# Fitting a nanobody to a bacterial CsbD-like protein

This site on a bacterial CsbD-like domain-containing protein poses a mixed chemical problem. Its helices present tryptophan, methionine and leucine beside charged side chains and a polar loop, so a binder must cover greasy surface without stranding groups that need hydrogen bonds.

Target sequence: MNQHQWEGKWDQMKGQLRQTYGDLTDDELESAKGDREELVGRIKEKYGETKETINQKLDEIASKLN

Starting nanobody: QVQLVESGGGMVQPGGSLRLSCAASGFTFSRYGMSWVRRAPGKGPEWVSSIDGYDLVTLYADSVKGRFTISRDNAKNTLYLQMNSLKPEDTALYYCAKGKSSSSPELDDWGQGTQVTVSS

Predicted complex (target, then binder):
């Protein structure tokens, strides 16, 4: 596996998240430590959306990245 | 203790499909990237595919891209590999491997593997 390919996709993922949730900082993303449920919880706290809506938007982002 | 138990291997004809599963325990599954690695007879390990802890980023080796799909179900602590359009060259022992972190491609634990044999 090429570490540059991984890092490029990771950066692209962060960019897509910030296009959808413009107030998320890199620190907020990193503090979730890669845990999807933690990330969803932080988005819910900041934006007030349901976990269902957040997961739906995250799945759409995954579709664009991959 | 980290445990990774692969299943779903078997013998199939060329063009066939298999779905591999990996049951994970002993760590918080959703916090770690996961990978599939395979080892063909007489060869060293070959990376196949990886998925991040957020279930947002997937990567594939060129040799399997378009034919294999990695996925995870964090509620079930299970990693999957859907293998379609199998070729004799895919014959190998397939290992599930745990990443060192959520976003790192480096691996630290892996299971005993499940055998996939593609033969006429």

Numbering runs sequentially along each chain and follows no antibody scheme. All structures and binding effects here are a model's plausible estimates, and none is measured. Each step mutates the working design, meaning the best so far, and is compared with it.

## Along the target's helices

Q: What is the predicted verdict on Ser103Asn in CDR3?

A: Neutral, so serine stays. With either residue, the binder's backbone hydrogen-bonds to target Trp6 and the position rests against target Trp10. Asparagine adds packing against Trp6, and binder Tyr54 gains contact with target Leu29, but these additions bring no clear benefit.

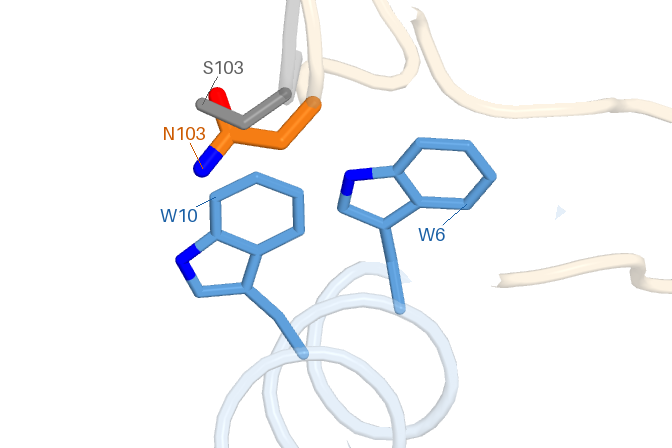
Ser103Asn beside target Trp6 and Trp10, with the old side chain gray, the new one orange and target residues blue. Dashes in these pictures mark polar contacts in a single prediction; a bond that most other predictions lack is treated as absent in the text.

Q: Does the framework mutation Leu59Ile give higher predicted affinity than the working design?

A: No, it is comparable, and leucine stays. Both isomers lie against target Gln5, Trp6 and Lys9. This patch apparently accepts a hydrocarbon of this size with either branching pattern.

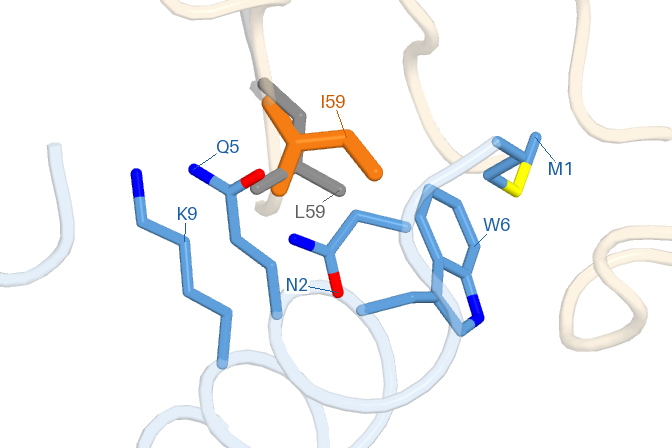
Leu59Ile with target Gln5, Trp6 and Lys9.

Q: Is modelled binding enhanced by Leu56Phe in CDR2?

A: No, it is greatly diminished, and the mutation is dropped. Leucine nestles among target Met13, Leu58 and Ala62, with its backbone hydrogen-bonded to target Asn66. The phenylalanine variant cannot be placed reliably, so its contacts are unknown. A larger, rigid ring may simply not fit between these helices.

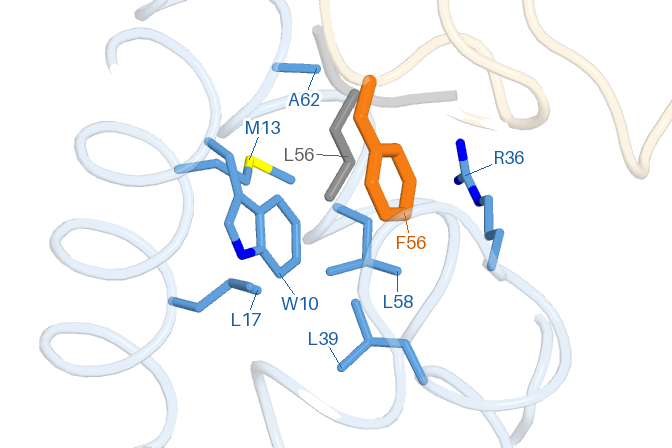
Leu56Phe among target Met13, Leu17, Leu58 and Ala62.

## The CDR3 edge

Q: What is the computed verdict on Pro105Asp?

A: Detrimental, so proline stays. Proline touches target Met1 and Trp6, whereas aspartate keeps only Met1. The backbone hydrogen bond from binder Ser103 to Trp6 also disappears. A carboxylate is probably a poor substitute for a compact nonpolar ring, which may also help hold the loop's shape.

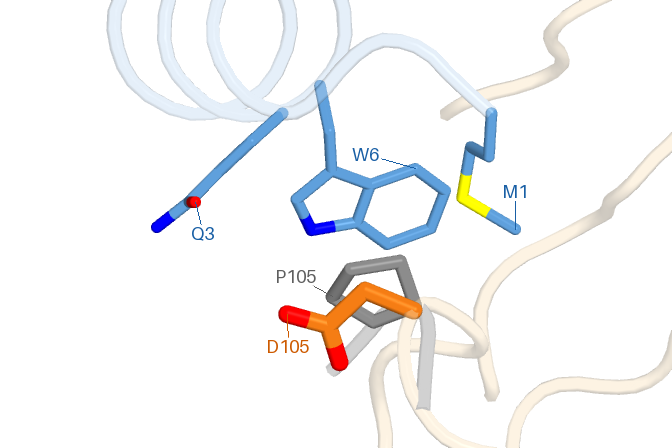
Pro105Asp with target Met1, Gln3 and Trp6.

Q: Does the Ser102Gly variant show enhanced predicted affinity?

A: No, it is comparable, and serine is kept. Serine contacts target Gly34 and hydrogen-bonds to its backbone, while glycine only grazes target Trp6, Trp10, Lys33 and Gly34. The lost bond seems worth little, perhaps because water can replace it.

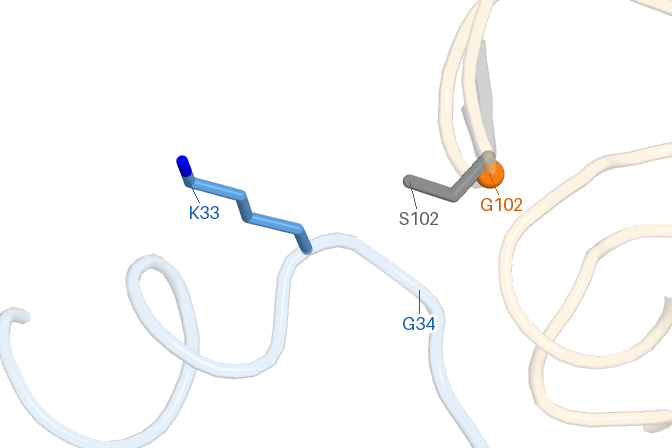
Ser102Gly beside target Lys33 and Gly34.

Q: Is binding expected to improve with Pro105Trp?

A: No, it is expected to weaken, and proline again stays. Tryptophan keeps contact with target Trp6 and reaches target Asn2 and Gln3, but leaves target Met1, which binder Leu107 now touches. Since both a small acid and a large aromatic fare worse, proline's particular shape or backbone restraint probably matters.

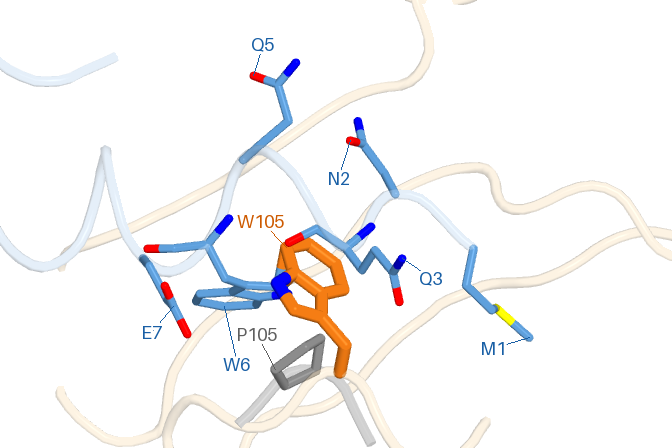
Pro105Trp with target Met1, Asn2, Gln3 and Trp6.

## The target's loop and the neighbouring helix

Q: What is the modelled verdict on Tyr54Leu in CDR2?

A: Detrimental, so tyrosine is retained. Tyrosine fits against target Trp10, Met13, Ala32, Gly34, Asp35, Arg36 and Leu39. Its side chain hydrogen-bonds to the target backbone at Leu29 and Gly34, and its own backbone bonds to Gly34 and Arg36. The leucine variant has no trustworthy modelled arrangement, but losing both ring and hydroxyl plausibly explains the decline.

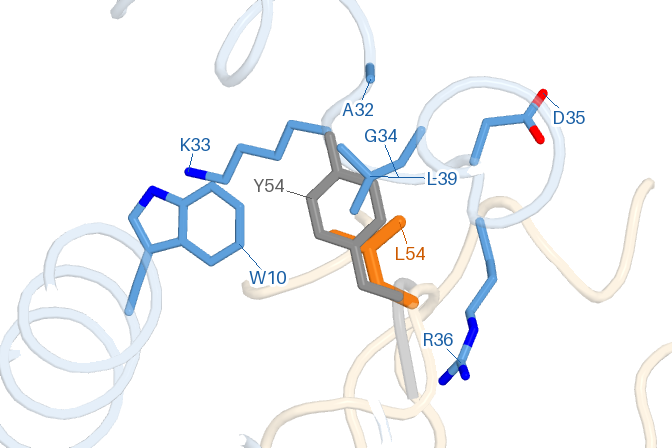
Tyr54Leu with target Trp10, Ala32, Gly34, Asp35, Arg36 and Leu39.

Q: Does Val57Ile in CDR2 raise computed affinity above that of the working design?

A: No, the two are comparable, and valine stays. Valine meets target Lys9 and Met13, and isoleucine keeps both while reaching target Trp10. There seems to be room for an extra carbon, but little reward for it.

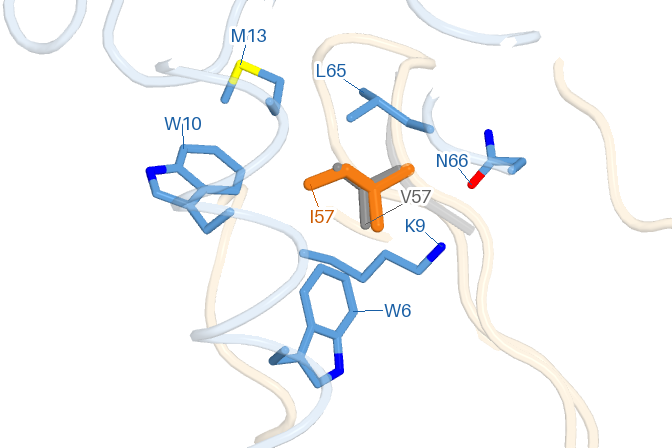
Val57Ile beside target Lys9, Trp10 and Met13.

Q: Is predicted binding enhanced by Ser102Arg in CDR3?

A: No, it is diminished, and arginine is discarded. Serine sits against target Gly34, but the variant's placement is too uncertain to assign contacts. Because glycine is tolerated, losing serine's hydrogen bond is an unlikely cause. Added bulk, or positive charge near target Lys33, is more plausible.

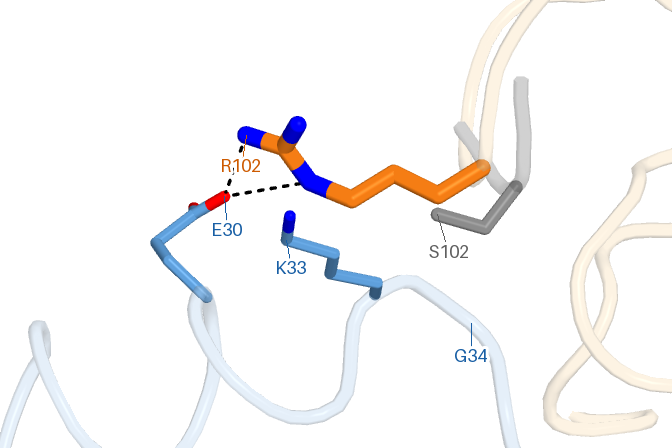
Ser102Arg with target Glu30, Lys33 and Gly34.

Q: What is the predicted verdict on Leu59Thr in the framework?

A: Strongly detrimental, so leucine remains. Leucine covers target Gln5, Trp6 and Lys9, whereas threonine yields no dependable model of the complex. The tolerated isoleucine also branches at the beta carbon, so threonine's shorter reach and polar hydroxyl are the likelier problems.

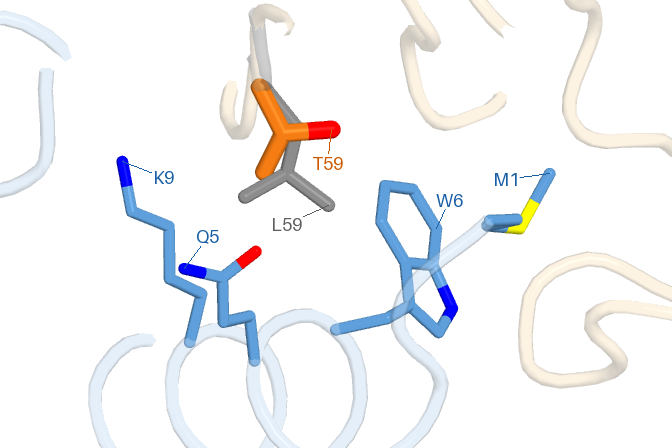
Leu59Thr with target Met1, Gln5, Trp6 and Lys9.

Q: Does Asp55Glu in CDR2 show enhanced affinity in the model?

A: Yes, predicted affinity is enhanced, and Glu55 enters the working design. Aspartate's backbone hydrogen-bonds to target Arg36, while glutamate only brushes target Arg36 and Ala62. Nearby, however, binder Gly53 gains a backbone-to-backbone hydrogen bond with Arg36. No salt bridge appears, so the benefit may come indirectly, from CDR2 settling differently against the target.

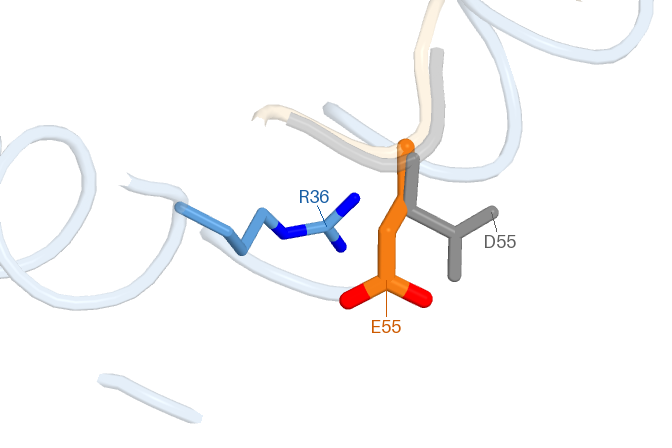
Asp55Glu beside target Arg36.

Q: Is computed binding enhanced by Val57Glu?

A: No, it falls sharply, and valine is kept. In the working design, valine now lies against target Trp6, Lys9, Trp10 and Met13. The glutamate variant cannot be positioned with confidence. Although pairing with Lys9 is conceivable, stripping water from a charge in this largely nonpolar patch probably costs too much.

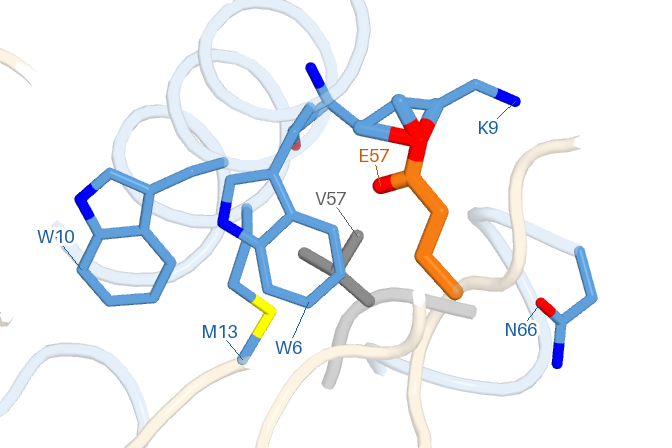
Val57Glu among target Trp6, Lys9, Trp10 and Met13.

Q: What is the computed verdict on Tyr54Arg?

A: Detrimental, and tyrosine stays. Arginine still touches target Trp10, Gly34 and Asp35 and keeps the backbone bond to target Arg36, which it also leans on. It loses target Met13, Ala32 and Leu39, along with the hydrogen bonds to target Leu29 and Gly34.

Elsewhere, binder Gly53 loses its bond to Arg36, binder Asp52 leaves Trp10, and binder Leu56 leaves target Leu17. Together with the leucine result, this suggests a pocket suited to a flat ring with a polar tip.

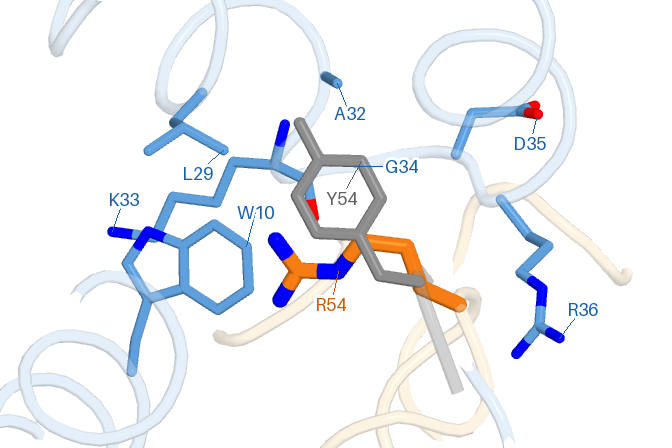
Tyr54Arg with target Trp10, Leu29, Gly34, Asp35 and Arg36.

## Around target Trp6 and Trp10

Q: Does Leu59Phe show higher predicted affinity than the working design?

A: No, it is lower, so leucine stays. Phenylalanine keeps target Trp6 and Lys9 and trades target Gln5 for Met1. Binder Asp52 and Val57 both lose Trp6, and the bond between binder Gly53 and target Arg36 disappears. The bulkier ring seems to disturb the seating of CDR2.

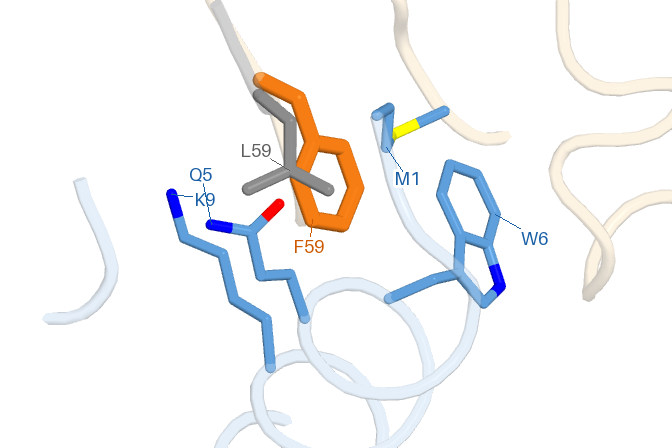
Leu59Phe with target Met1, Gln5, Trp6 and Lys9.

Q: Is modelled binding enhanced by Ser50Tyr in CDR2?

A: Yes, it is enhanced, and Tyr50 joins Glu55 in the working design. Like serine, tyrosine contacts target Met1 and Trp6, but it also hydrogen-bonds to Trp6, and binder Leu59 now reaches Met1. In exchange, binder Asp52 and Val57 lose contact with Trp6, and binder Ser103 loses its backbone bond to it. A ring that both covers the tryptophan and supplies a polar partner apparently outweighs those losses.

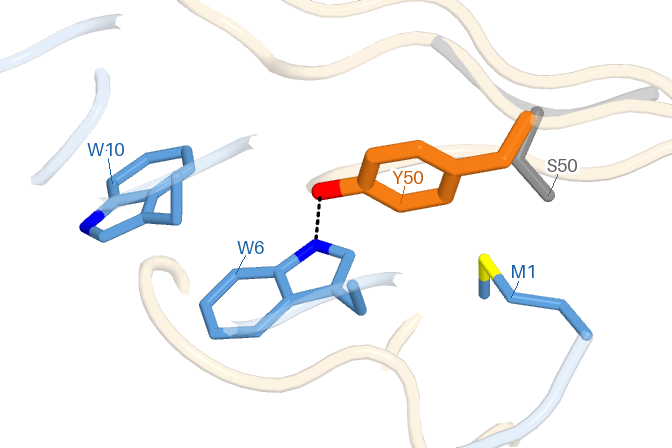
Ser50Tyr beside target Met1, Trp6 and Trp10.

Q: What is the predicted verdict on Val57Leu?

A: Detrimental, so valine remains. Leucine keeps target Lys9 and Trp10 but loses target Met13. Binder Tyr50 also loses its hydrogen bond to target Trp6, binder Leu59 parts from Trp6, and binder Leu56 from target Leu17. Isoleucine, equal in size, is tolerated in the starting design, which suggests that branching close to the backbone matters here.

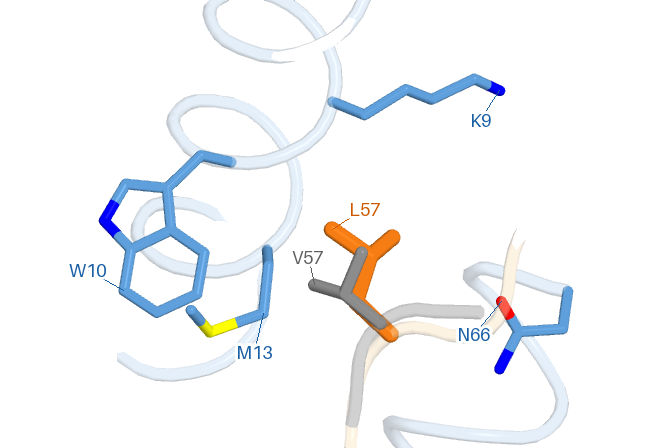
Val57Leu with target Lys9, Trp10, Met13 and Asn66.

## The whole interface

The best design is Ser50Tyr + Asp55Glu. It is predicted to bind far better than the starting nanobody, although confidence in its modelled interface is only moderate.

Final sequence: QVQLVESGGGMVQPGGSLRLSCAASGFTFSRYGMSWVRRAPGKGPEWVSYIDGYELVTLYADSVKGRFTISRDNAKNTLYLQMNSLKPEDTALYYCAKGKSSSSPELDDWGQGTQVTVSS

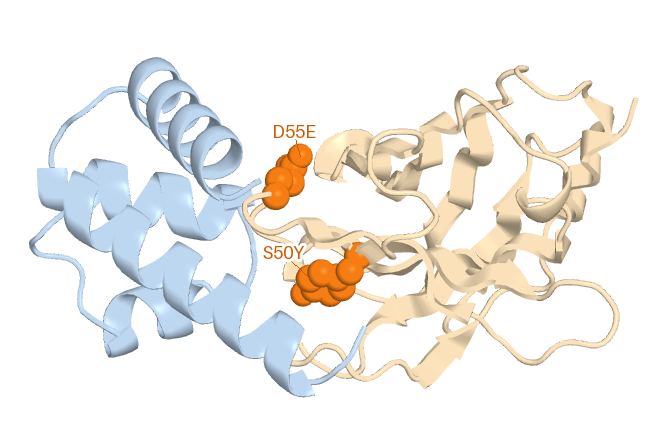
The whole final complex, with the target pale blue, the binder pale orange and the changed side chains, Tyr50 and Glu55, as orange spheres.

The predictions favor an interface carried mainly by CDR2. Binder Tyr54 sets a ring against target Trp10 and hydrogen-bonds to the target backbone around Gly34, while binder Tyr50 offers similar mixed chemistry to target Trp6. Glutamate is preferred to aspartate at binder position 55, possibly because it helps Gly53 pair with the backbone of target Arg36. Binder Ser30 and Thr58 hydrogen-bond to target Asp35 and Asn66 respectively, though no step tests their value.

Around the tyrosines, the predictions favor closely fitted nonpolar side chains on the binder: leucine at 56, valine or isoleucine at 57, leucine or isoleucine at 59, and proline at 105. Positions 102 and 103 tolerate the modest changes tried. The choices they disfavor are large rings at 56, 59 or 105, acids at 57 or 105, leucine at 57, threonine at 59, arginine at 102, and leucine or arginine in place of Tyr54.